Side-chain substitutions in a minibinder against a Streptomyces DUF1877 family protein

Target, a DUF1877 family protein from Streptomyces: MNVSLFPLPEGEAAAGFDTVVARFHDLEERSEDDPSAPLCDLGEDGDVLRQVLERADFKDLAGLMISGGRPVGDDGVGTVCLSLTPDEVTRVDGTLSGIDLDDVMRAAPAVLSPMFRAGGIPESYEDGLRDCLEELRAVYRLAAGRGLAVAQVFQG

Starting minibinder, 67 residues: SGETEGEKRERIRGQLQLIILLLDNIINDAEELAATSSSDERKQLAEDIVEFAKMAQALAIDIIENP

In silico complex, binder last:
Amino acid sequence: MNVSLFPLPEGEAAAGFDTVVARFHDLEERSEDDPSAPLCDLGEDGDVLRQVLERADFKDLAGLMISGGRPVGDDGVGTVCLSLTPDEVTRVDGTLSGIDLDDVMRAAPAVLSPMFRAGGIPESYEDGLRDCLEELRAVYRLAAGRGLAVAQVFQG
Amino acid sequence: SGETEGEKRERIRGQLQLIILLLDNIINDAEELAATSSSDERKQLAEDIVEFAKMAQALAIDIIENP
Repeated sequence: MNVSLFPLPEGEAAAGFDTVVARFHDLEERSEDDPSAPLCDLGEDGDVLRQVLERADFKDLAGLMISGGRPVGDDGVGTVCLSLTPDEVTRVDGTLSGIDLDDVMRAAPAVLSPMFRAGGIPESYEDGLRDCLEELRAVYRLAAGRGLAVAQVFQG
Repeated sequence: SGETEGEKRERIRGQLQLIILLLDNIINDAEELAATSSSDERKQLAEDIVEFAKMAQALAIDIIENP
């Protein structure tokens, strides 16, 4: 299951599924050539990041930040769009600003050990998870600073 | 469809993961309703919704873990 997050005007989130998906696809294309495109692509790591945050004592944040948006719509075949309101975005940004990501990442080995028993946990994978957390923080900071909503797009 | 057995299994796994995630949202909303309701009847209904959602999650998780 893939998870992607991006900021958008609240009016576009309210316009519905087709509008949100169109913006998602536009940002996907833009991000290939423009590193400033405000798209956070968690790939298949959204659930692992939720578990790491939960183990680091940030359960409420983990739920809201990654998958706790209000329903926007779905296509009935595996794509679901949720969104956080600008007020919810501001709340997430306020909490994220106070978090020490090194402290969060200290919880990662306990979550990851079952996944990598024989080979140990690759350092590159932990670095990738930390980069995802930094990208999440950046998307929410950008959205909060501009009074925007955040879309959460799931592809199962 | 031209879908392989492996592709079908991954698609079903992704759909079950999405169901579990939506059920988390249902649980959180129902727990909020239970915590803020002034009606014993509404509180009990919200608590029942939480329990049904947890039962559904347990089934979905079992399918993921025992394909």

The target site combined nonpolar side chains, including Met1, Val80 and Phe154, with polar groups from a helix and a loop. The starting binder met it through helix 1. Binder Leu18 and Leu21 covered the nonpolar surface, Gln17 and Asn25 hydrogen-bonded to the backbone of target Met1 and Ser67, respectively, and binder Asp24 formed a salt bridge with target Arg50.

All structures and binding effects described here were computed, not measured. Each step made substitutions in the best binder so far, called the template.

Step 1. Arg11→Asp/Asn25→Ile replaced an arginine that grazed target Gly156 and the asparagine bonded to target Ser67. The variant scored far below the template. It could not be placed reliably on the target. Isoleucine has no side-chain group for hydrogen bonding, which offered one explanation, although the charge reversal may also have contributed.

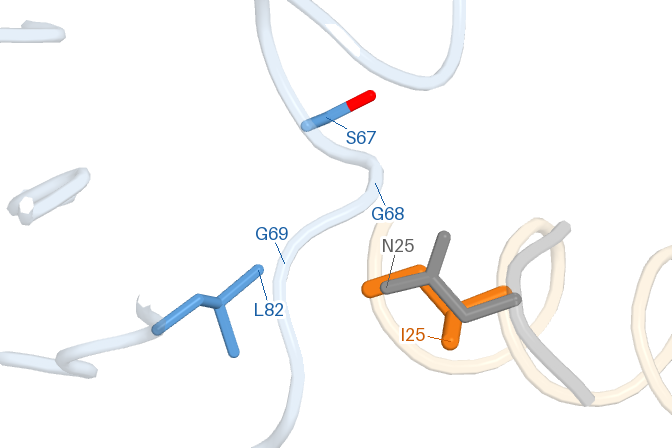
Asn25→Ile beside target Ser67, Gly68, Gly69 and Leu82, with the old side chain in gray, the new one in orange and target residues in blue. Only one of the repeated predictions is pictured each time, with dashes for its possible hydrogen bonds; a bond that most other predictions lack is treated as absent in the text.

Step 2. Gln15→Phe/Leu18→Tyr/Leu21→Gln changed a glutamine at the edge of target Val77 and Gly156, along with both leucines lying against target Met1 and Phe154. Much weaker binding was predicted, and no dependable pose emerged. Polar groups may have been costly to bury where the leucines had been.

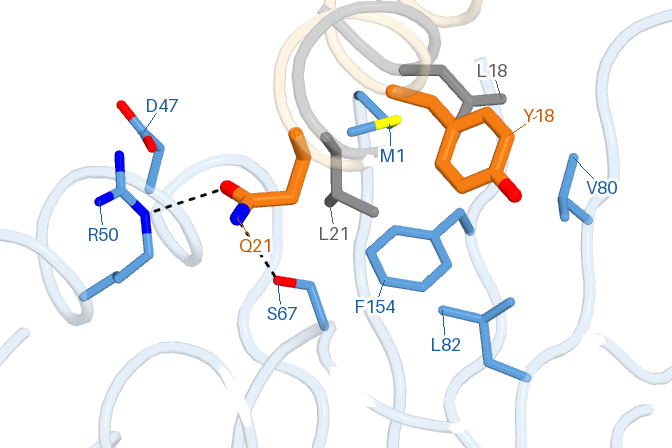
Leu18→Tyr/Leu21→Gln among target residues including Met1, Ser67, Val80 and Phe154.

Step 3. Leu21→Val/Asn25→Leu altered two neighbors of target Ser67, the first of which also touched target Met1 and Phe154. By the score, the result was far inferior to the template. Its position on the target was uncertain. Valine probably had too little reach, while leucine could not reproduce the asparagine's hydrogen bond.

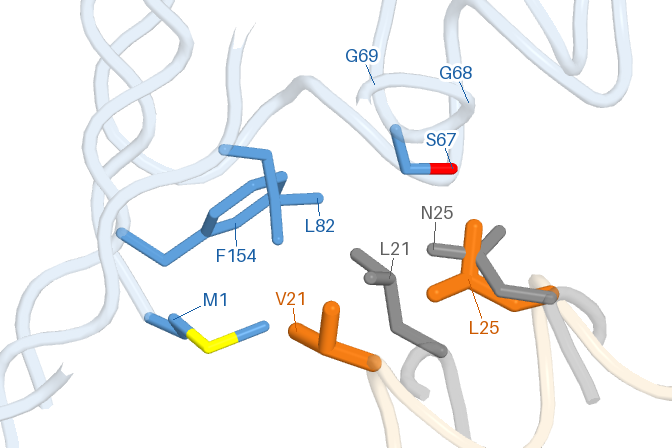
Leu21→Val/Asn25→Leu near target Met1, Ser67, Leu82 and Phe154.

Step 4. Gln17→Arg/Asn25→Leu exchanged the two amides that bonded to the target backbone, at Met1 and Ser67. The pair was expected to hurt binding greatly. No reliable complex was obtained, possibly because backbone hydrogen bonds, which demand precise geometry, had helped to position helix 1.

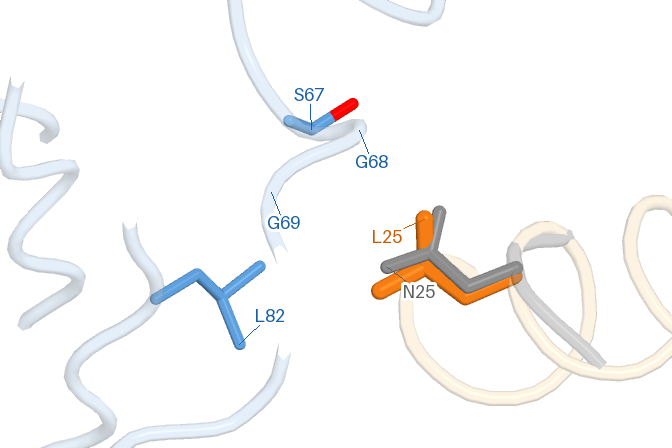
Asn25→Leu, overlaid on the template's pose, with target Ser67, Gly68, Gly69 and Leu82.

Step 5. Asp24→Thr/Asn25→Leu acted on the adjacent binder residues that engaged target Arg50 and Ser67. This design scored below the template, and its binding mode was unresolved. A neutral threonine cannot form a salt bridge, so both polar links were presumably given up.

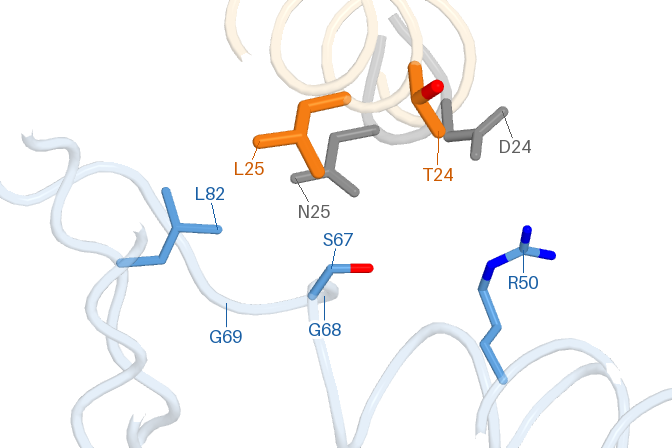
Asp24→Thr/Asn25→Leu facing target Arg50, Ser67, Gly68, Gly69 and Leu82.

Step 6. Gly14→Trp/Asn25→Ile put an indole where glycine had skimmed target Met1 and Gly156, and again replaced the partner of target Ser67. The variant was predicted to bind much more weakly. Without a trustworthy pose, any crowding by tryptophan could not be separated from the loss of the asparagine.

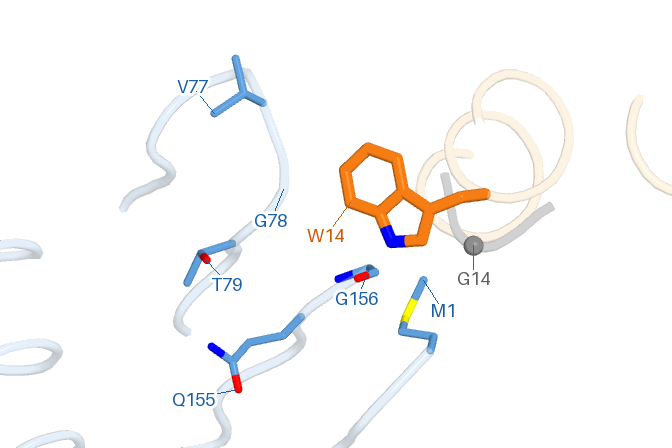
Gly14→Trp with nearby target residues including Met1, Val77, Gly78 and Gly156.

Step 7. Asn25→Ala/Lys54→Gln shortened the side chain bonded to target Ser67 and changed a helix 2 lysine that had no lasting target contact. The design fell far below the template in score and adopted no clear orientation. Because alanine is unlikely to clash and binder Lys54 lay outside the interface, the missing amide at position 25 was the likelier cause.

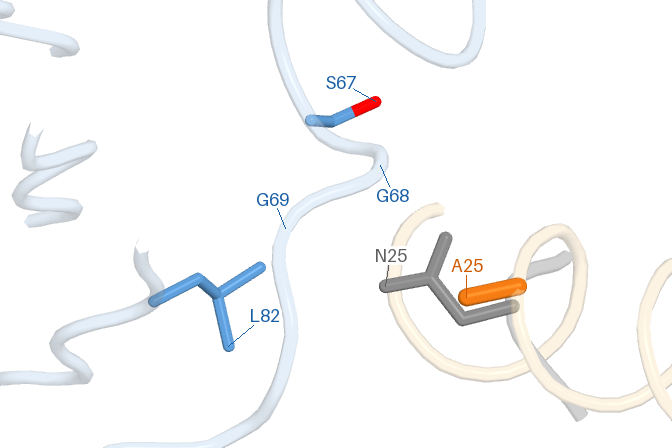
Asn25→Ala, superimposed on the template's pose, beside target Ser67, Gly68, Gly69 and Leu82.

Step 8. Leu21→Val/Leu22→Ile replaced one leucine resting on target Met1, Ser67 and Phe154 and another just reaching target Val80. A large loss of affinity was predicted, with no reliable placement. Both new residues were still hydrophobic, suggesting that length and shape mattered too. Their β-branched side chains also suit a helix less well than leucine does.

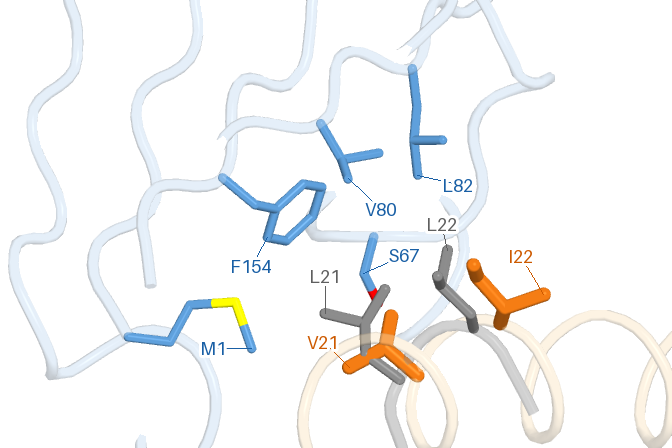
Leu21→Val/Leu22→Ile opposite target Met1, Ser67, Val80, Leu82 and Phe154.

Step 9. Gln15→Asn/Leu18→His/Asn25→Thr involved a glutamine marginally touching target Val77 and Gly156, the leucine on target Met1, Val80 and Phe154, and the link to target Ser67. The combination was markedly inferior by the score. New contacts could not be assigned, but histidine may have been too polar for that patch and threonine too short for the hydrogen bond.

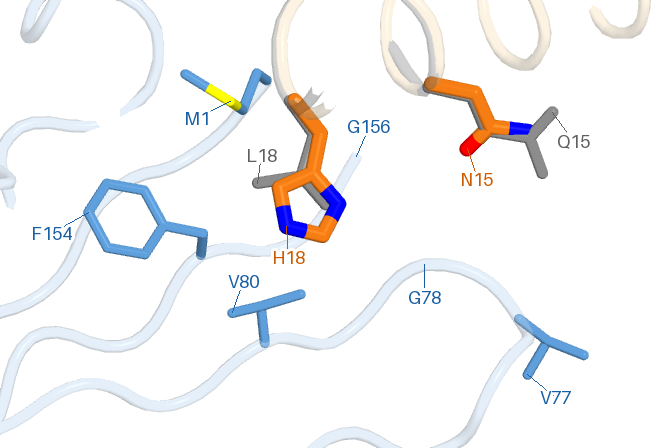
Gln15→Asn/Leu18→His, overlaid on the template's pose, near target Met1, Val77, Val80 and Phe154.

Step 10. Arg11→Ile/Leu18→Lys/Asn25→Asp removed a charge near target Gly156 and introduced charges at positions that had contacted the target's nonpolar patch and Ser67 backbone. These substitutions were expected to hurt severely. The complex was poorly defined, plausibly because stripping water from lysine or aspartate is costly without a countercharge.

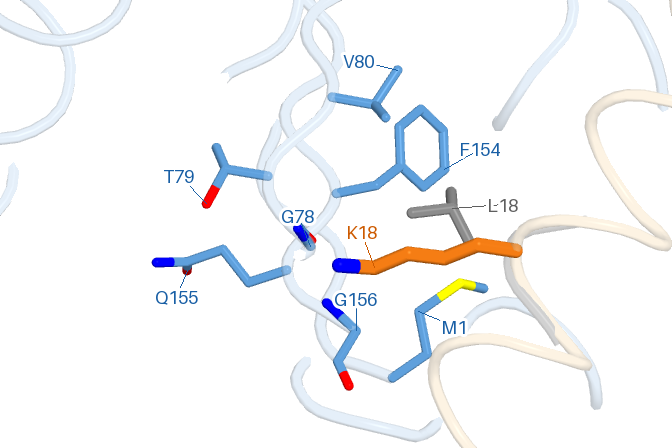
Leu18→Lys, placed on the template's pose, among target Met1, Val80, Phe154 and their neighbors.

Step 11. Leu18→Ala/Leu22→Tyr trimmed the side chain on target Met1, Val80 and Phe154 and enlarged the one brushing target Val80. The variant scored about level with the template, which was retained. Binder Ala18 kept only faint contacts, whereas Tyr22 lay against target Val80 and hydrogen-bonded to target Asp74. Binder Arg11 reached target Val77, and binder Gln15 bonded to the backbone of target Gly76. Binder Leu21 traded target Ser67 for Val80, and binder Gln17 lost its backbone bond. The gains appeared to offset the losses.

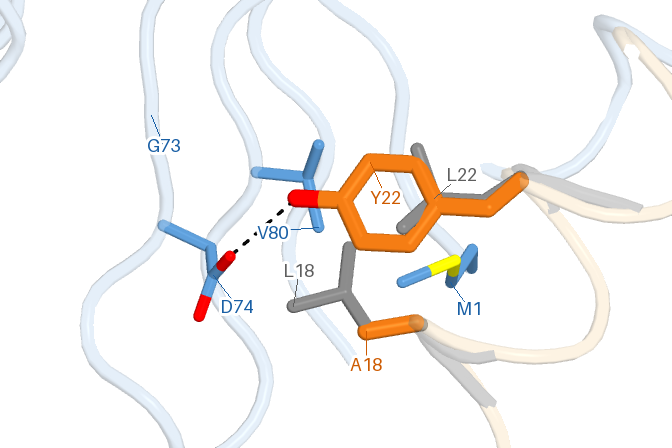
Leu18→Ala/Leu22→Tyr with target Met1, Gly73, Asp74 and Val80, the template overlaid on the variant's pose.

Step 12. Ile20→Thr/Leu21→Trp changed an isoleucine with no persistent target contact and the leucine against target Met1, Ser67 and Phe154. The design was predicted to bind much more tightly and became the template. Binder Trp21 kept the leucine's partners and extended to target Val3, Gly46, Asp47, Arg50 and Ile66. Binder Gln17 moved its hydrogen bond from target Met1 to Asp47, and binder Leu22 met target Leu82. Thr20 stayed clear of the target, so the gain probably came from the broad indole filling space that leucine had left open, although neither substitution was introduced alone.

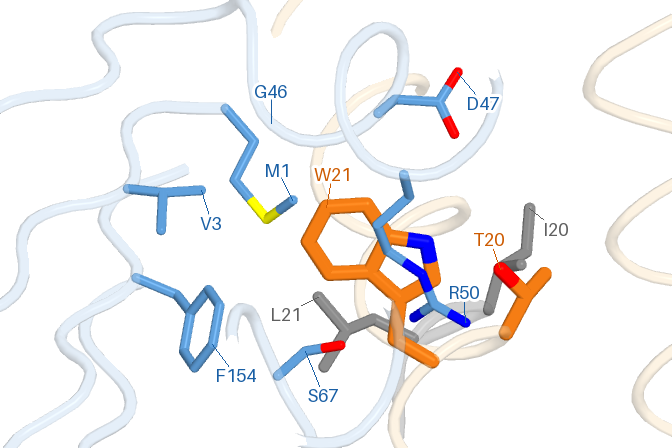
Ile20→Thr/Leu21→Trp with target Met1, Val3, Gly46, Asp47, Arg50, Ser67 and Phe154.

Step 13. Arg11→Tyr/Leu18→Trp/Trp21→Lys altered the light contact with target Gly156, the leucine over target Val80 and the indole reaching target Val3 and Ile66. The variant scored far below the new template and had no credible pose. A flexible, charged lysine was probably a poor replacement for the ring, and tryptophan at position 18 evidently did not compensate.

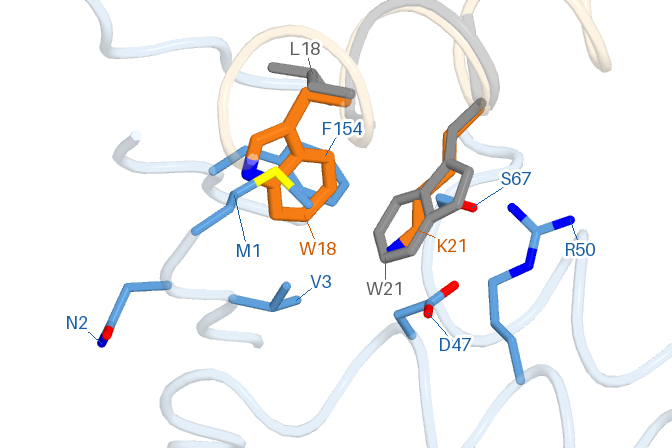
Leu18→Trp/Trp21→Lys, overlaid on the template's pose, near target Met1, Val3, Asp47, Arg50 and Phe154.

Step 14. Gly14→Val/Leu18→Val/Leu22→Tyr replaced the glycine close to target Met1, the leucine on target Met1, Val80 and Phe154, and the leucine on target Leu82. Predicted binding was much weaker. The binder took a different pose, with its Val14 grazing target Val77 and Gly78 and its Val18 holding only target Val80. Binder Tyr22 again bonded to target Asp74, but this apparently could not repay the packing lost at target Met1 and Phe154.

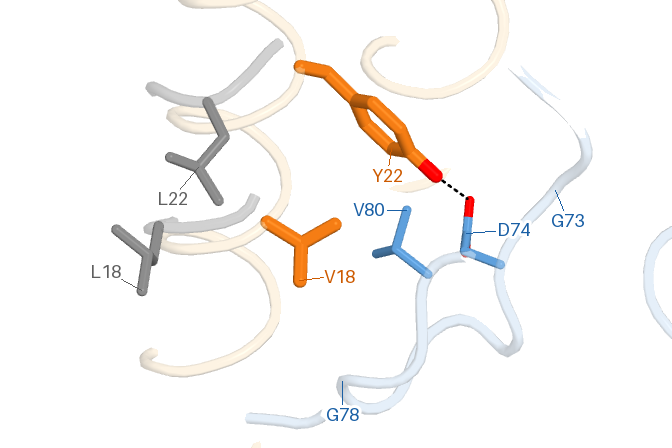
Leu18→Val/Leu22→Tyr with target Gly73, Asp74, Gly78 and Val80, the template superimposed on the variant's pose.

Step 15. Glu10→Lys/Trp21→Leu/Thr36→Ser changed two residues lacking stable target contacts and restored leucine where the indole spanned target Met1 to Ile66. The score rated this design far inferior. Binder Lys10 gained a salt bridge with target Glu44, but binder Leu21 did not reach target Val3, Gly46, Asp47 or Ile66, and binder Gln17 let go of Asp47. This supported tryptophan as the source of the gain in step 12.

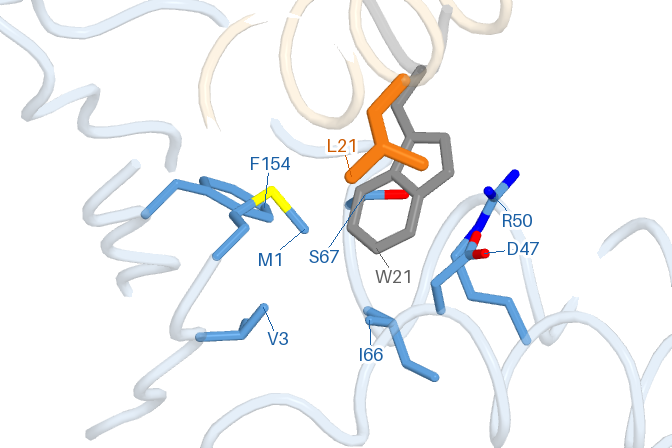
Trp21→Leu amid target Met1, Val3, Asp47, Arg50, Ile66, Ser67 and Phe154.

Step 16. Gly14→Val/Leu18→Met modified the glycine bordering target Met1 and the leucine contacting target Met1, Val80 and Phe154. Together they were expected to hurt substantially. Binder Val14 settled against target Met1 and Gly156, binder Met18 exchanged target Val80 for Gln155, and binder Gln17 lost its hold on target Asp47. The added contacts were perhaps worth less than those they displaced.

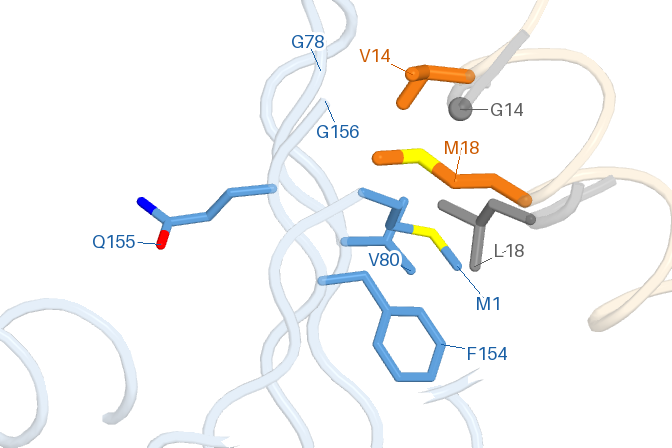
Gly14→Val/Leu18→Met next to target Met1, Val80, Phe154, Gln155 and Gly156.

Step 17. Arg11→Ser/Gly14→Tyr/Gln15→Ser replaced two long side chains that only brushed target Gly156, together with the glycine near target Met1. This variant scored above the template and replaced it. Binder Tyr14 lay against target Met1 and Glu44 and hydrogen-bonded to the latter, while neither serine made a consistent contact. The pose shifted: binder Leu22 left target Leu82, but in helix 2, Asp48 and Glu51 met target Pro71 and Phe52 met target Arg70. Tyrosine plausibly suited this mixed surface by offering a ring to methionine and a hydroxyl to glutamate, though the serines and the shift may have shared the credit.

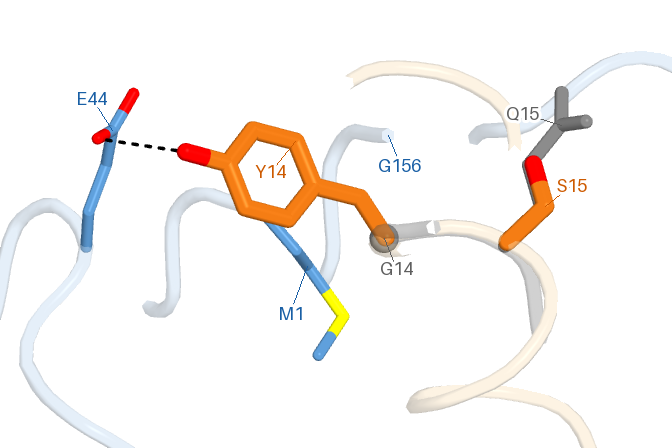
Gly14→Tyr/Gln15→Ser alongside target Met1, Glu44 and Gly156.

Step 18. Tyr14→Phe/Glu51→Leu removed the hydroxyl from the residue bonded to target Glu44 and the charge from a residue on target Pro71. The variant was predicted to bind far more weakly. Binder Phe14 still touched target Met1 and Glu44 and added Gly156, and binder Leu51 stayed on Pro71, but the hydrogen bond was gone. Binder Trp21 also lost target Arg50, and binder Met55 lost target Val80 and Leu82. The hydroxyl may have helped to seat the binder, although its effect was not isolated.

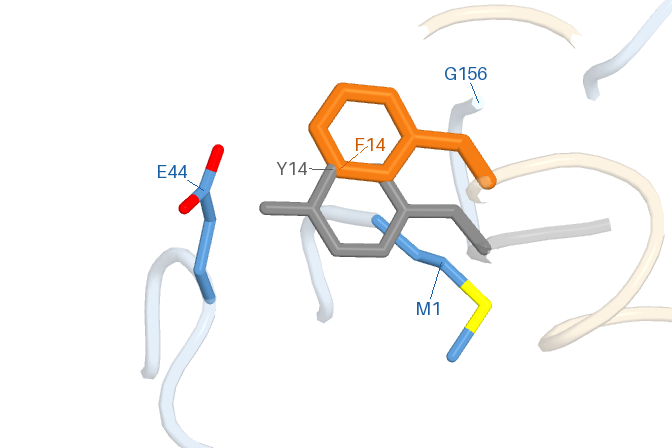
Tyr14→Phe beside target Met1, Glu44 and Gly156.

Step 19. Ser11→Arg/Trp21→Leu/Glu51→Gln changed a serine without a regular target partner, the tryptophan among target Met1, Val3, Ile66 and Phe154, and the glutamate on target Pro71. The design scored far below the template and could not be positioned with confidence. As in step 15, removal of the indole was the most likely cause.

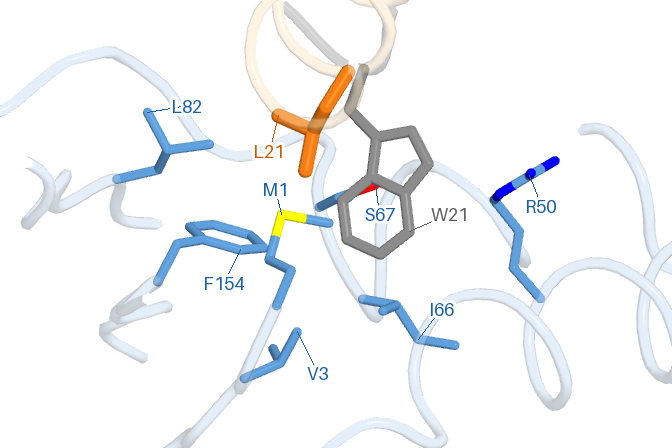
Trp21→Leu with target Met1, Val3, Arg50, Ile66, Ser67, Leu82 and Phe154.

The best design overall came from step 17: SGETEGEKRESIRYSLQLITWLLDNIINDAEELAATSSSDERKQLAEDIVEFAKMAQALAIDIIENP

It carried Arg11→Ser/Gly14→Tyr/Gln15→Ser/Ile20→Thr/Leu21→Trp, scored far above the starting binder and had a confidently predicted interface.

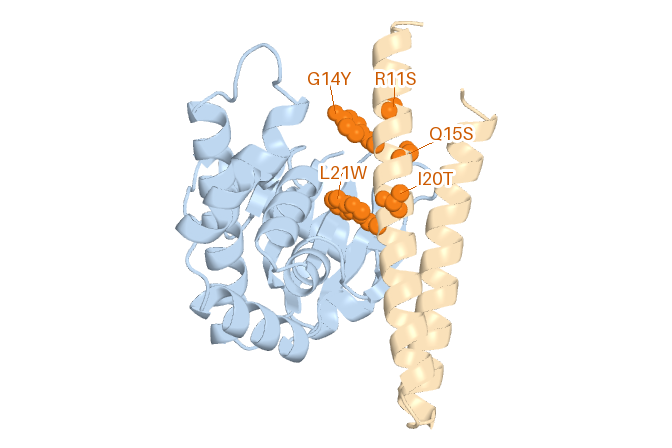
The whole final complex, with the target in pale blue, the binder in pale orange and side chains that differ from the start as orange spheres.

The predictions favored a large aromatic side chain at binder position 21, where tryptophan reached from target Met1 and Phe154 to Val3, Asp47 and Ile66. They also favored tyrosine at position 14, pairing a ring with a hydrogen-bond donor for target Glu44, and leucine at position 18 for the nonpolar patch. Around these residues, binder Gln17, Asp24 and Asn25 supplied polar links to target Asp47, Arg50 and the Ser67 backbone, respectively. Helix 2 broadened the interface: its hydrophobic Phe52 and Met55 lay over target Pro71 and Leu82, its Asp48 and Glu51 also touched Pro71, and its Ala58 and Asp62 met target Gly76 and Val77.

The predictions disfavored designs that put a smaller or polar residue at binder position 21, replaced Asn25 or removed the Tyr14 hydroxyl. Replacement of binder Leu18 was tolerated only as alanine alongside Tyr22, with rearranged contacts. A new salt bridge or hydrogen bond at the edge did not rescue designs that gave up central packing once Trp21 was in the template. Because every step combined substitutions, these preferences for individual positions remained inferences.